Designing a minibinder against an atypical PilZ domain protein

A glutamate sits among exposed leucines on one helix of our target, placing a negative charge in an otherwise greasy stretch. The target is a cyclic di-GMP receptor atypical PilZ domain-containing protein from Neisseriaceae. An 88-residue minibinder meets it with its second and third helices. Every structure and binding outcome described here comes from computational prediction rather than measurement.

Target sequence: MPMLPQLDTVSFDDALPLALLSTSEYGPKLARETRLALRVLAAAPAGSDGGDPQLLRLEAKLDLALELALFGRHPETPACRACRLGLAEIVWLQDEAAGMGDALLRLSPNPDSALTLFLPVAVSASQEDGRTLVRARLGASFDDSTRDAWEKWVFRRHREAIRQQS

Starting binder: SEEEILEQIKLIRTPAFQRLHDKFVNFLDIVADVIEEAKRLGDEEALGEGLSAHSGLSALIKAKFGNQPEVYKVFLEARDDFLRRVNR

Here is the predicted structure of the unmutated complex.
Amino acid sequence: MPMLPQLDTVSFDDALPLALLSTSEYGPKLARETRLALRVLAAAPAGSDGGDPQLLRLEAKLDLALELALFGRHPETPACRACRLGLAEIVWLQDEAAGMGDALLRLSPNPDSALTLFLPVAVSASQEDGRTLVRARLGASFDDSTRDAWEKWVFRRHREAIRQQS
Amino acid sequence: SEEEILEQIKLIRTPAFQRLHDKFVNFLDIVADVIEEAKRLGDEEALGEGLSAHSGLSALIKAKFGNQPEVYKVFLEARDDFLRRVNR
Repeated sequence: MPMLPQLDTVSFDDALPLALLSTSEYGPKLARETRLALRVLAAAPAGSDGGDPQLLRLEAKLDLALELALFGRHPETPACRACRLGLAEIVWLQDEAAGMGDALLRLSPNPDSALTLFLPVAVSASQEDGRTLVRARLGASFDDSTRDAWEKWVFRRHREAIRQQS
Repeated sequence: SEEEILEQIKLIRTPAFQRLHDKFVNFLDIVADVIEEAKRLGDEEALGEGLSAHSGLSALIKAKFGNQPEVYKVFLEARDDFLRRVNR
């Protein structure tokens, strides 16, 4: 089975719902949604930092409310794909051909959550033993705060993957 | 008192509080989108549902933090921005 390539940055592997969309679907609404989602995603997980039990209880109620609202927003989830995620790119293998050039990557960073990212990417593709290797490079139009949140999340997931090795 | 204010500022700086606040802001953004679309379509039921969702969560925030003015103020900024957006 072909393996995903090693990336030039810290990275982690996961199986996540993802799909490539036309850049025509991107706009201020999806950009705002992605920025807010990344802020939530980059934050430390609940319970990892300890905390006031009553604050955690309020957060659990908010989590439920948020998930219900997000589910109504994006009720259909893309196919789950094994992928490798780095600071500057996301890669995966697929059987079908991939269009090259600018695209919008829809990514569900947690399959159990309706939280969704819409990331402008530059797509390239190559053949790997009868399958298509897709590289989605995060674009220069990524603003600094969005890039910082993405990197914080990738670093945290990378550290978690290292801990799981033992 | 000064001690109570310092305690509130300390709470605001915790990752747990920042995570809660970010989720609250995200929720309000979603509700604002729903309300704006409901107004565009003339959908009074959806408009009422969106306003009710905001009202219910805001009441819980007030019940928990209403006696902690520095903490509550952080949520009021997000709420006020939301209300300005949806009352446009």

Each variant is compared with the parent sequence, meaning the best design so far. Substitutions are always in the binder.

We begin with R19W+K64H. Binder R19, on helix 2, forms salt bridges with target D49 and E59, while binder K64, on helix 3, pairs with target D52. What follows for predicted binding is impairment. The variant has no reliable placement, so lost charge pairing is only a plausible cause.

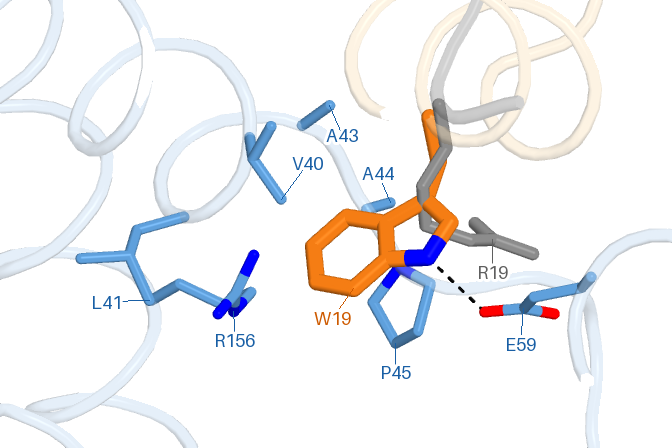
R19W near target A43, A44 and E59, with the old side chain gray, the new one orange and target residues blue. Throughout, dashed lines are the polar contacts of just the one model drawn; some don't hold up in repeat predictions, and the text doesn't count them.

Binder L20 rests against target L58, E59 and L62. Here is what L20V does: it raises predicted affinity, and the variant becomes the parent. Valine trades target L62 for L55, and binder F17 and L60 gain contacts. The smaller side chain may let its neighbors settle closer.

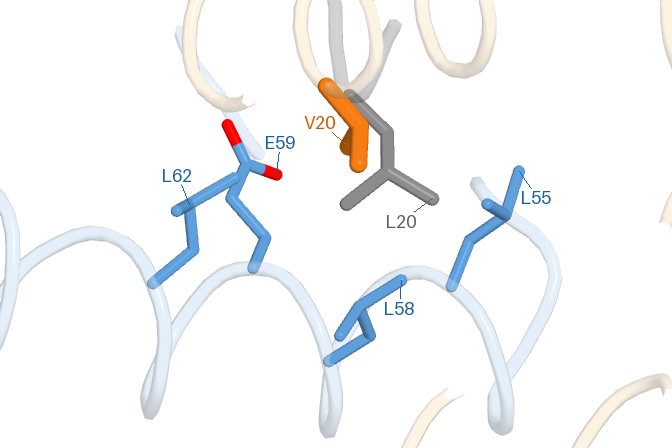
L20V beside target L55, L58, E59 and L62.

Next is K23S+F65N. Binder K23 bridges target E59 and D63, and binder F65 touches target Q54 and L55. If these substitutions go ahead, the parent is expected to remain by far the better binder. No dependable pose emerges; losing the charge, the ring or both could be responsible.

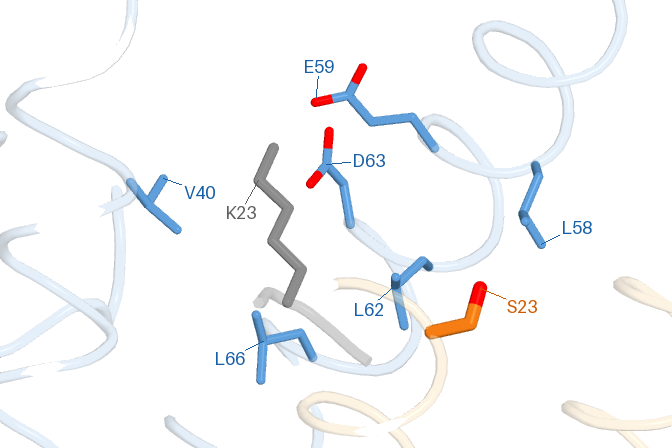
K23S laid onto the parent's pose, near target V40, E59, L62 and D63.

In D29S+L57F, the original aspartate pairs with target R32 and the leucine touches target L62. The binder bearing both substitutions is predicted to outperform the parent, and replaces it. S29 hydrogen-bonds to target R32, while F57 spreads across target L58, K61, L62 and A65. Broader packing may help, though neither substitution is tested alone.

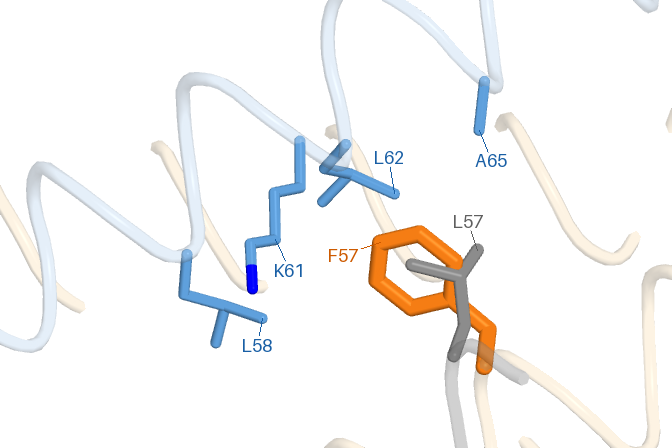
L57F beside target L58, K61, L62 and A65.

S29W+I30W replaces that serine and an isoleucine lying against target E33, A69, L70 and R73. It seems that this pair is strongly unfavorable to modelled binding. Both tryptophans reach the target, but binder position 30 loses target A69, and binder V25 and E36 lose contacts too. The rings may be too bulky for close seating.

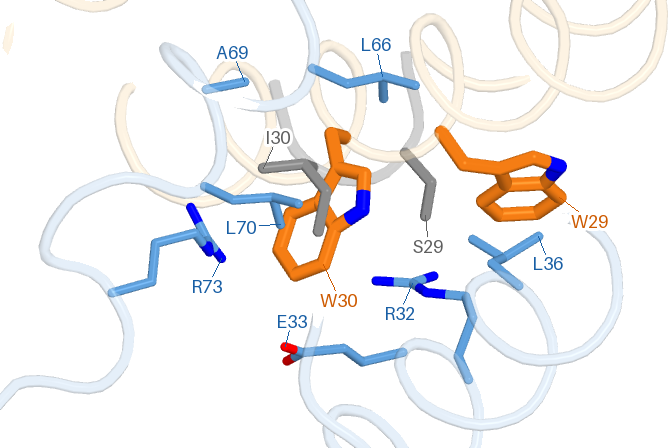
S29W and I30W near target R32, E33, L36, L70 and R73.

The backbone of binder A16 hydrogen-bonds to target D49, and binder F17 touches target L55. Should A16Y+F17I be made, recognition is predicted to deteriorate sharply. Without a trustworthy pose, the contacts cannot tell us why.

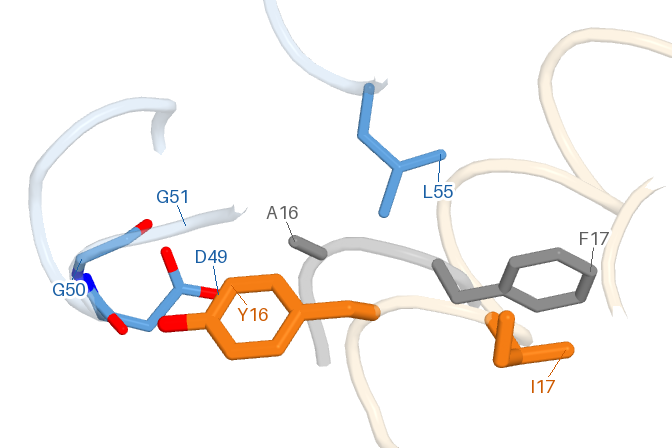
A16Y and F17I laid onto the parent's pose, near target D49, G50, G51 and L55.

The binder is now changed by K23W alone. The lysine lies along target V40 and L62 and pairs with target E59 and D63. What follows is a large predicted impairment, with no convincing placement. A neutral, bulky ring presumably cannot replace a slender chain that delivers positive charge to those acids.

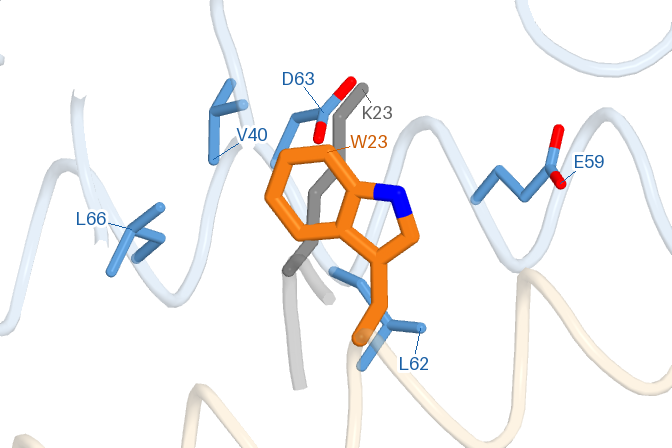
K23W among target V40, E59, L62, D63 and L66.

Binder P15 only grazes target D49, while binder N26 touches target L36 and L66. Here is what P15E+N26D does: it lowers computed affinity. E15 finds no lasting partner. D26 gains a salt bridge to target R39 but leaves target L66, and binder R19 loses contacts with the target loop at A43, A44 and A46. The new charge pair may not repay those losses.

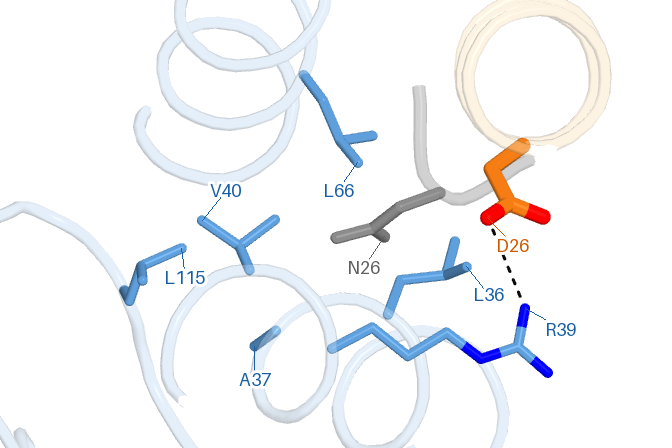
N26D near target L36, R39, V40 and L66.

Binder E36 forms a salt bridge with target K29. If E36S goes ahead, the parent is predicted to be much the stronger binder. Serine makes no stable contact, the pose shifts, and binder F17 and R19 lose contacts far from the substitution. The damage may reflect this wider rearrangement.

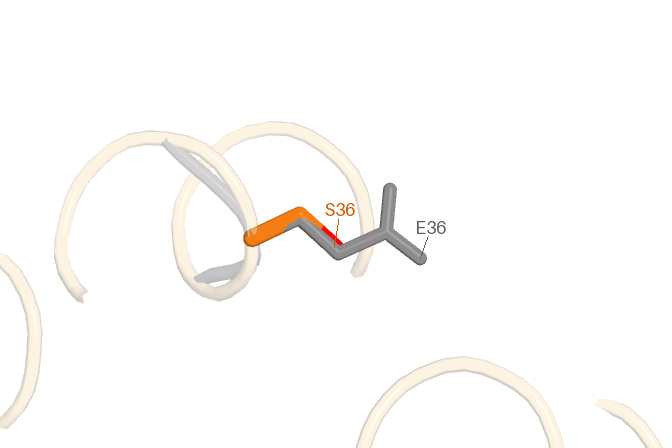
E36S with the old binder laid onto the new pose and no target residue close enough to draw.

F17L+K23T alters the ring touching target L55 and the lysine bridging target E59 and D63. The binder bearing it is predicted to underperform the parent badly. Its placement is uncertain, but threonine is short and uncharged, so the result fits a need for lysine's reach and charge.

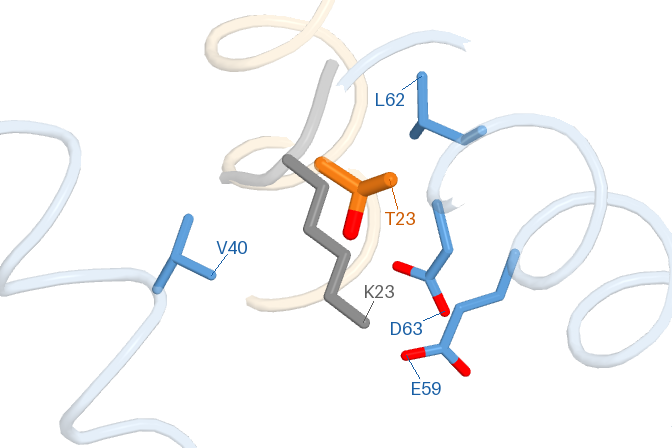
K23T laid onto the parent's pose, near target V40, E59, L62 and D63.

Consider R19L+S29V. Binder R19 holds the target loop and target D49 and E59, while binder S29 hydrogen-bonds to target R32. The pair appears unfavorable to predicted binding. L19 touches only target V40, and V29 leans on target R32 and L36. These nonpolar contacts probably do not replace the polar ones surrendered.

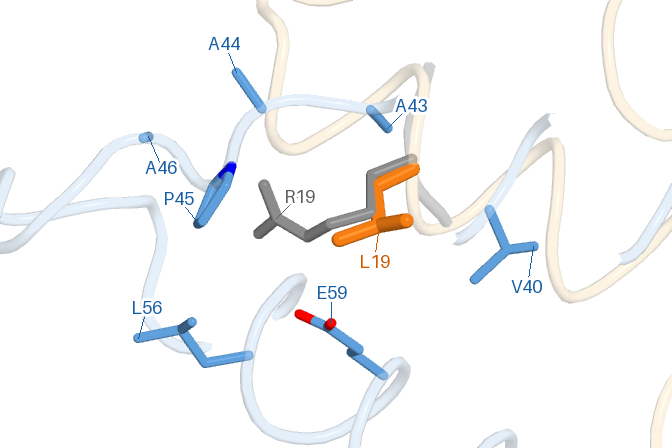
R19L near target V40, A43, A44, A46 and E59.

Binder E36 pairs with target K29, and binder K64 now touches target L58. Should E36Y+K64M be made, recognition is expected to continue about unaltered, so the parent stays. Y36 has no steady partner, while M64 lies against target Q54 and L58. The bridge to target K29 disappears here too, so its loss alone may not explain E36S, unless methionine compensates.

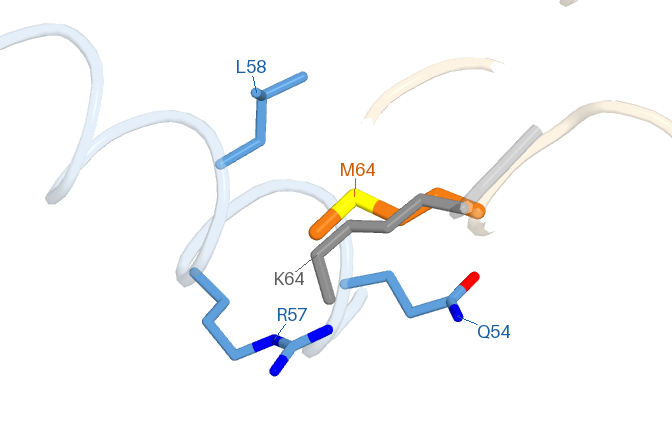
K64M beside target Q54, R57 and L58.

The binder is next changed by V20L+N26F. The valine touches target L55, L58 and E59, and the asparagine target L36 and L66. What follows for predicted binding is enhancement, giving a new parent. L20 retains target L58 and E59, while F26 nestles among target L36, A37, V40, L66, L70 and L115. Filling this hydrophobic patch is the likely benefit, although the simultaneous return to leucine prevents firm attribution.

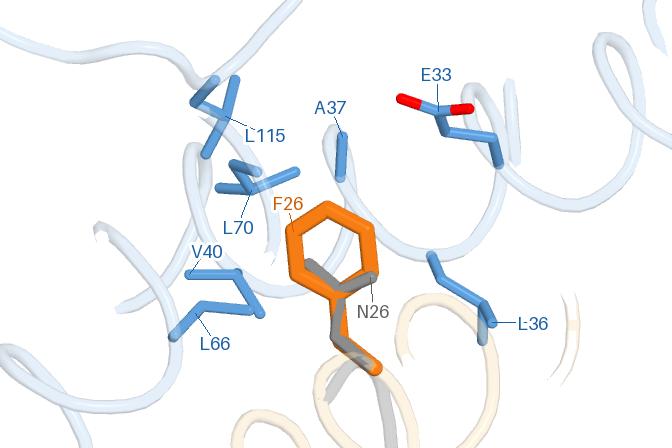
N26F among target L36, A37, V40, L66, L70 and L115.

With binder L20 on target L58 and E59, and binder E36 paired with target K29, what does L20R+E36Y do? It lowers predicted affinity. R20 bridges target D49 and E59 but leaves target L58, and Y36 again lacks a stable partner. Binder R19 stops packing against target E59, suggesting that the adjacent arginines compete.

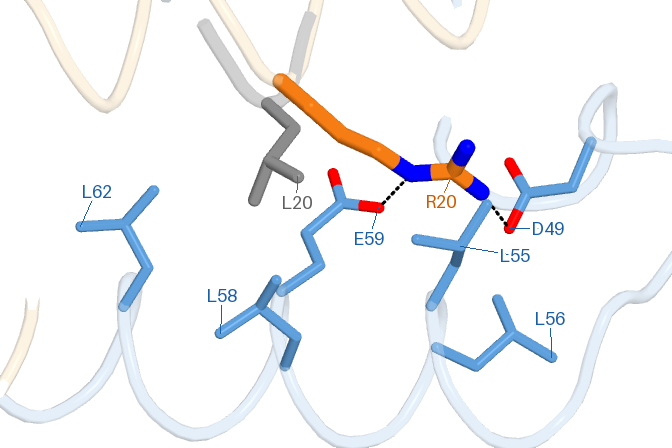
L20R near target D49, L55, L58 and E59.

Binder R40 has no persistent contact, whereas binder F57 covers target L58, K61 and L62. If R40D+F57L goes ahead, the parent is roughly matched in predicted binding, and is kept. D40 also finds no partner, and L57 touches only target L62. The ring at position 57 thus seems dispensable in this background.

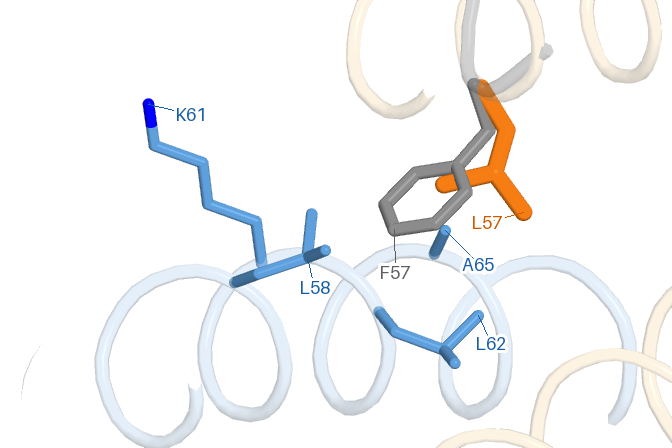
F57L beside target L58, K61, L62 and A65.

A16R+F26Y changes the alanine whose backbone bonds to target D49 and the ring in the hydrophobic patch. The binder bearing it is predicted to perform like the parent, which stays. R16 adds salt bridges to target D49 and E59, and Y26 keeps phenylalanine's contacts. Binder R19 already serves those acids, so another arginine may add little.

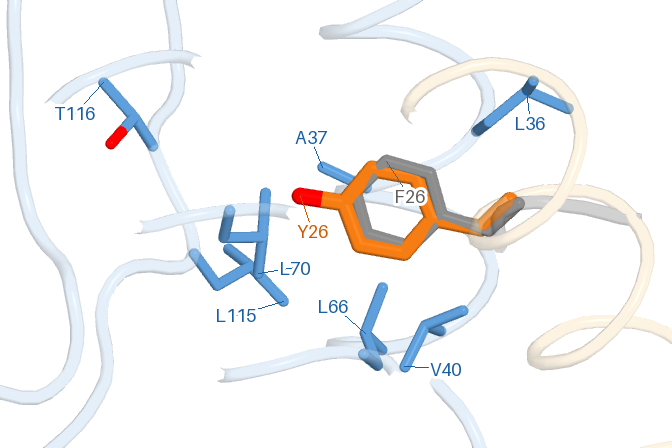
F26Y among target L36, A37, V40, L66, L70 and L115.

K23H+I30N replaces the lysine at target E59 and D63 and the isoleucine against target E33, A69 and L70. It seems that this pair is highly unfavorable to computed binding. H23 keeps target V40 and L62 and hydrogen-bonds to target D63, but the salt bridges vanish. N30 touches target L70 and hydrogen-bonds to target R73. Hydrogen bonds are probably poor compensation for the lost charge pairing and nonpolar surface.

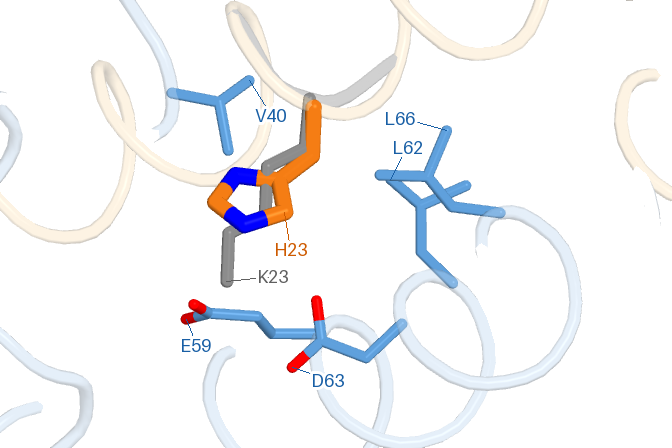
K23H near target V40, E59, L62 and D63.

Binder F57 rests on target L58, K61 and L62, and binder R85 sits near the like charge of target R32. Should F57Y+R85W be made, predicted recognition continues essentially unchanged, and the parent is retained. Y57 keeps the packing and hydrogen-bonds to the backbone of target L58, while W85 makes no lasting contact. Adding that bond and removing a possible repulsion apparently bring no net gain.

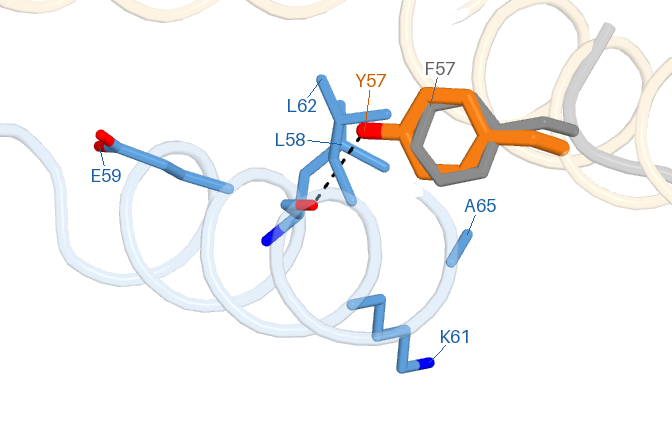
F57Y beside target L58, K61 and L62.

The best design is therefore the starting binder with N26F+D29S+L57F, position 20 having returned to leucine. It is predicted to bind far better than the start, with a confidently modelled interface.

Final binder: SEEEILEQIKLIRTPAFQRLHDKFVFFLSIVADVIEEAKRLGDEEALGEGLSAHSGFSALIKAKFGNQPEVYKVFLEARDDFLRRVNR

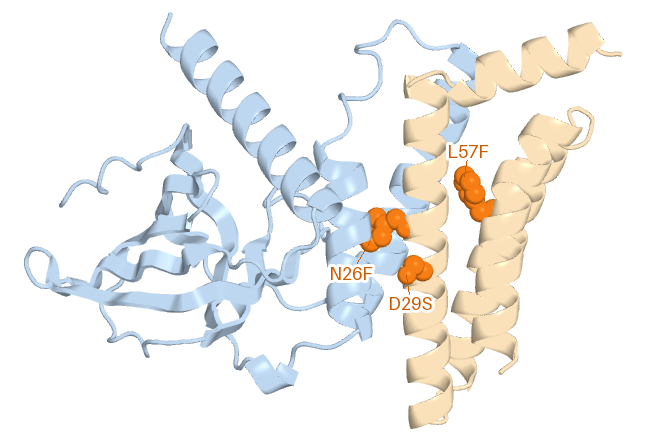
The whole final complex, with the target pale blue, the binder pale orange and side chains that differ from the start as orange spheres.

The predictions favor a binder whose second helix combines positive charge with hydrophobic packing. Keep lysine at 23 for target E59 and D63, and arginine at 19 for target D49 and E59. Every variant replacing either fares worse, and far worse for the lysine, although only K23W tests a replacement alone. Position 26 suits an aromatic ring, phenylalanine or tyrosine, in the patch around target L36, V40 and L66. Position 20 suits leucine or valine, while binder F27 and I30 cover the surface around target A69.

Toward the edges, the models favor keeping a small polar residue at binder position 29 and glutamate at 36. On helix 3 they accept leucine, phenylalanine or tyrosine at 57, facing target L62. They disfavor serine at 36 and paired tryptophans at 29 and 30. Variants that add charges at 16, 20 or 26 form new salt bridges without improving predicted binding, so avoid trading hydrophobic packing for such pairs.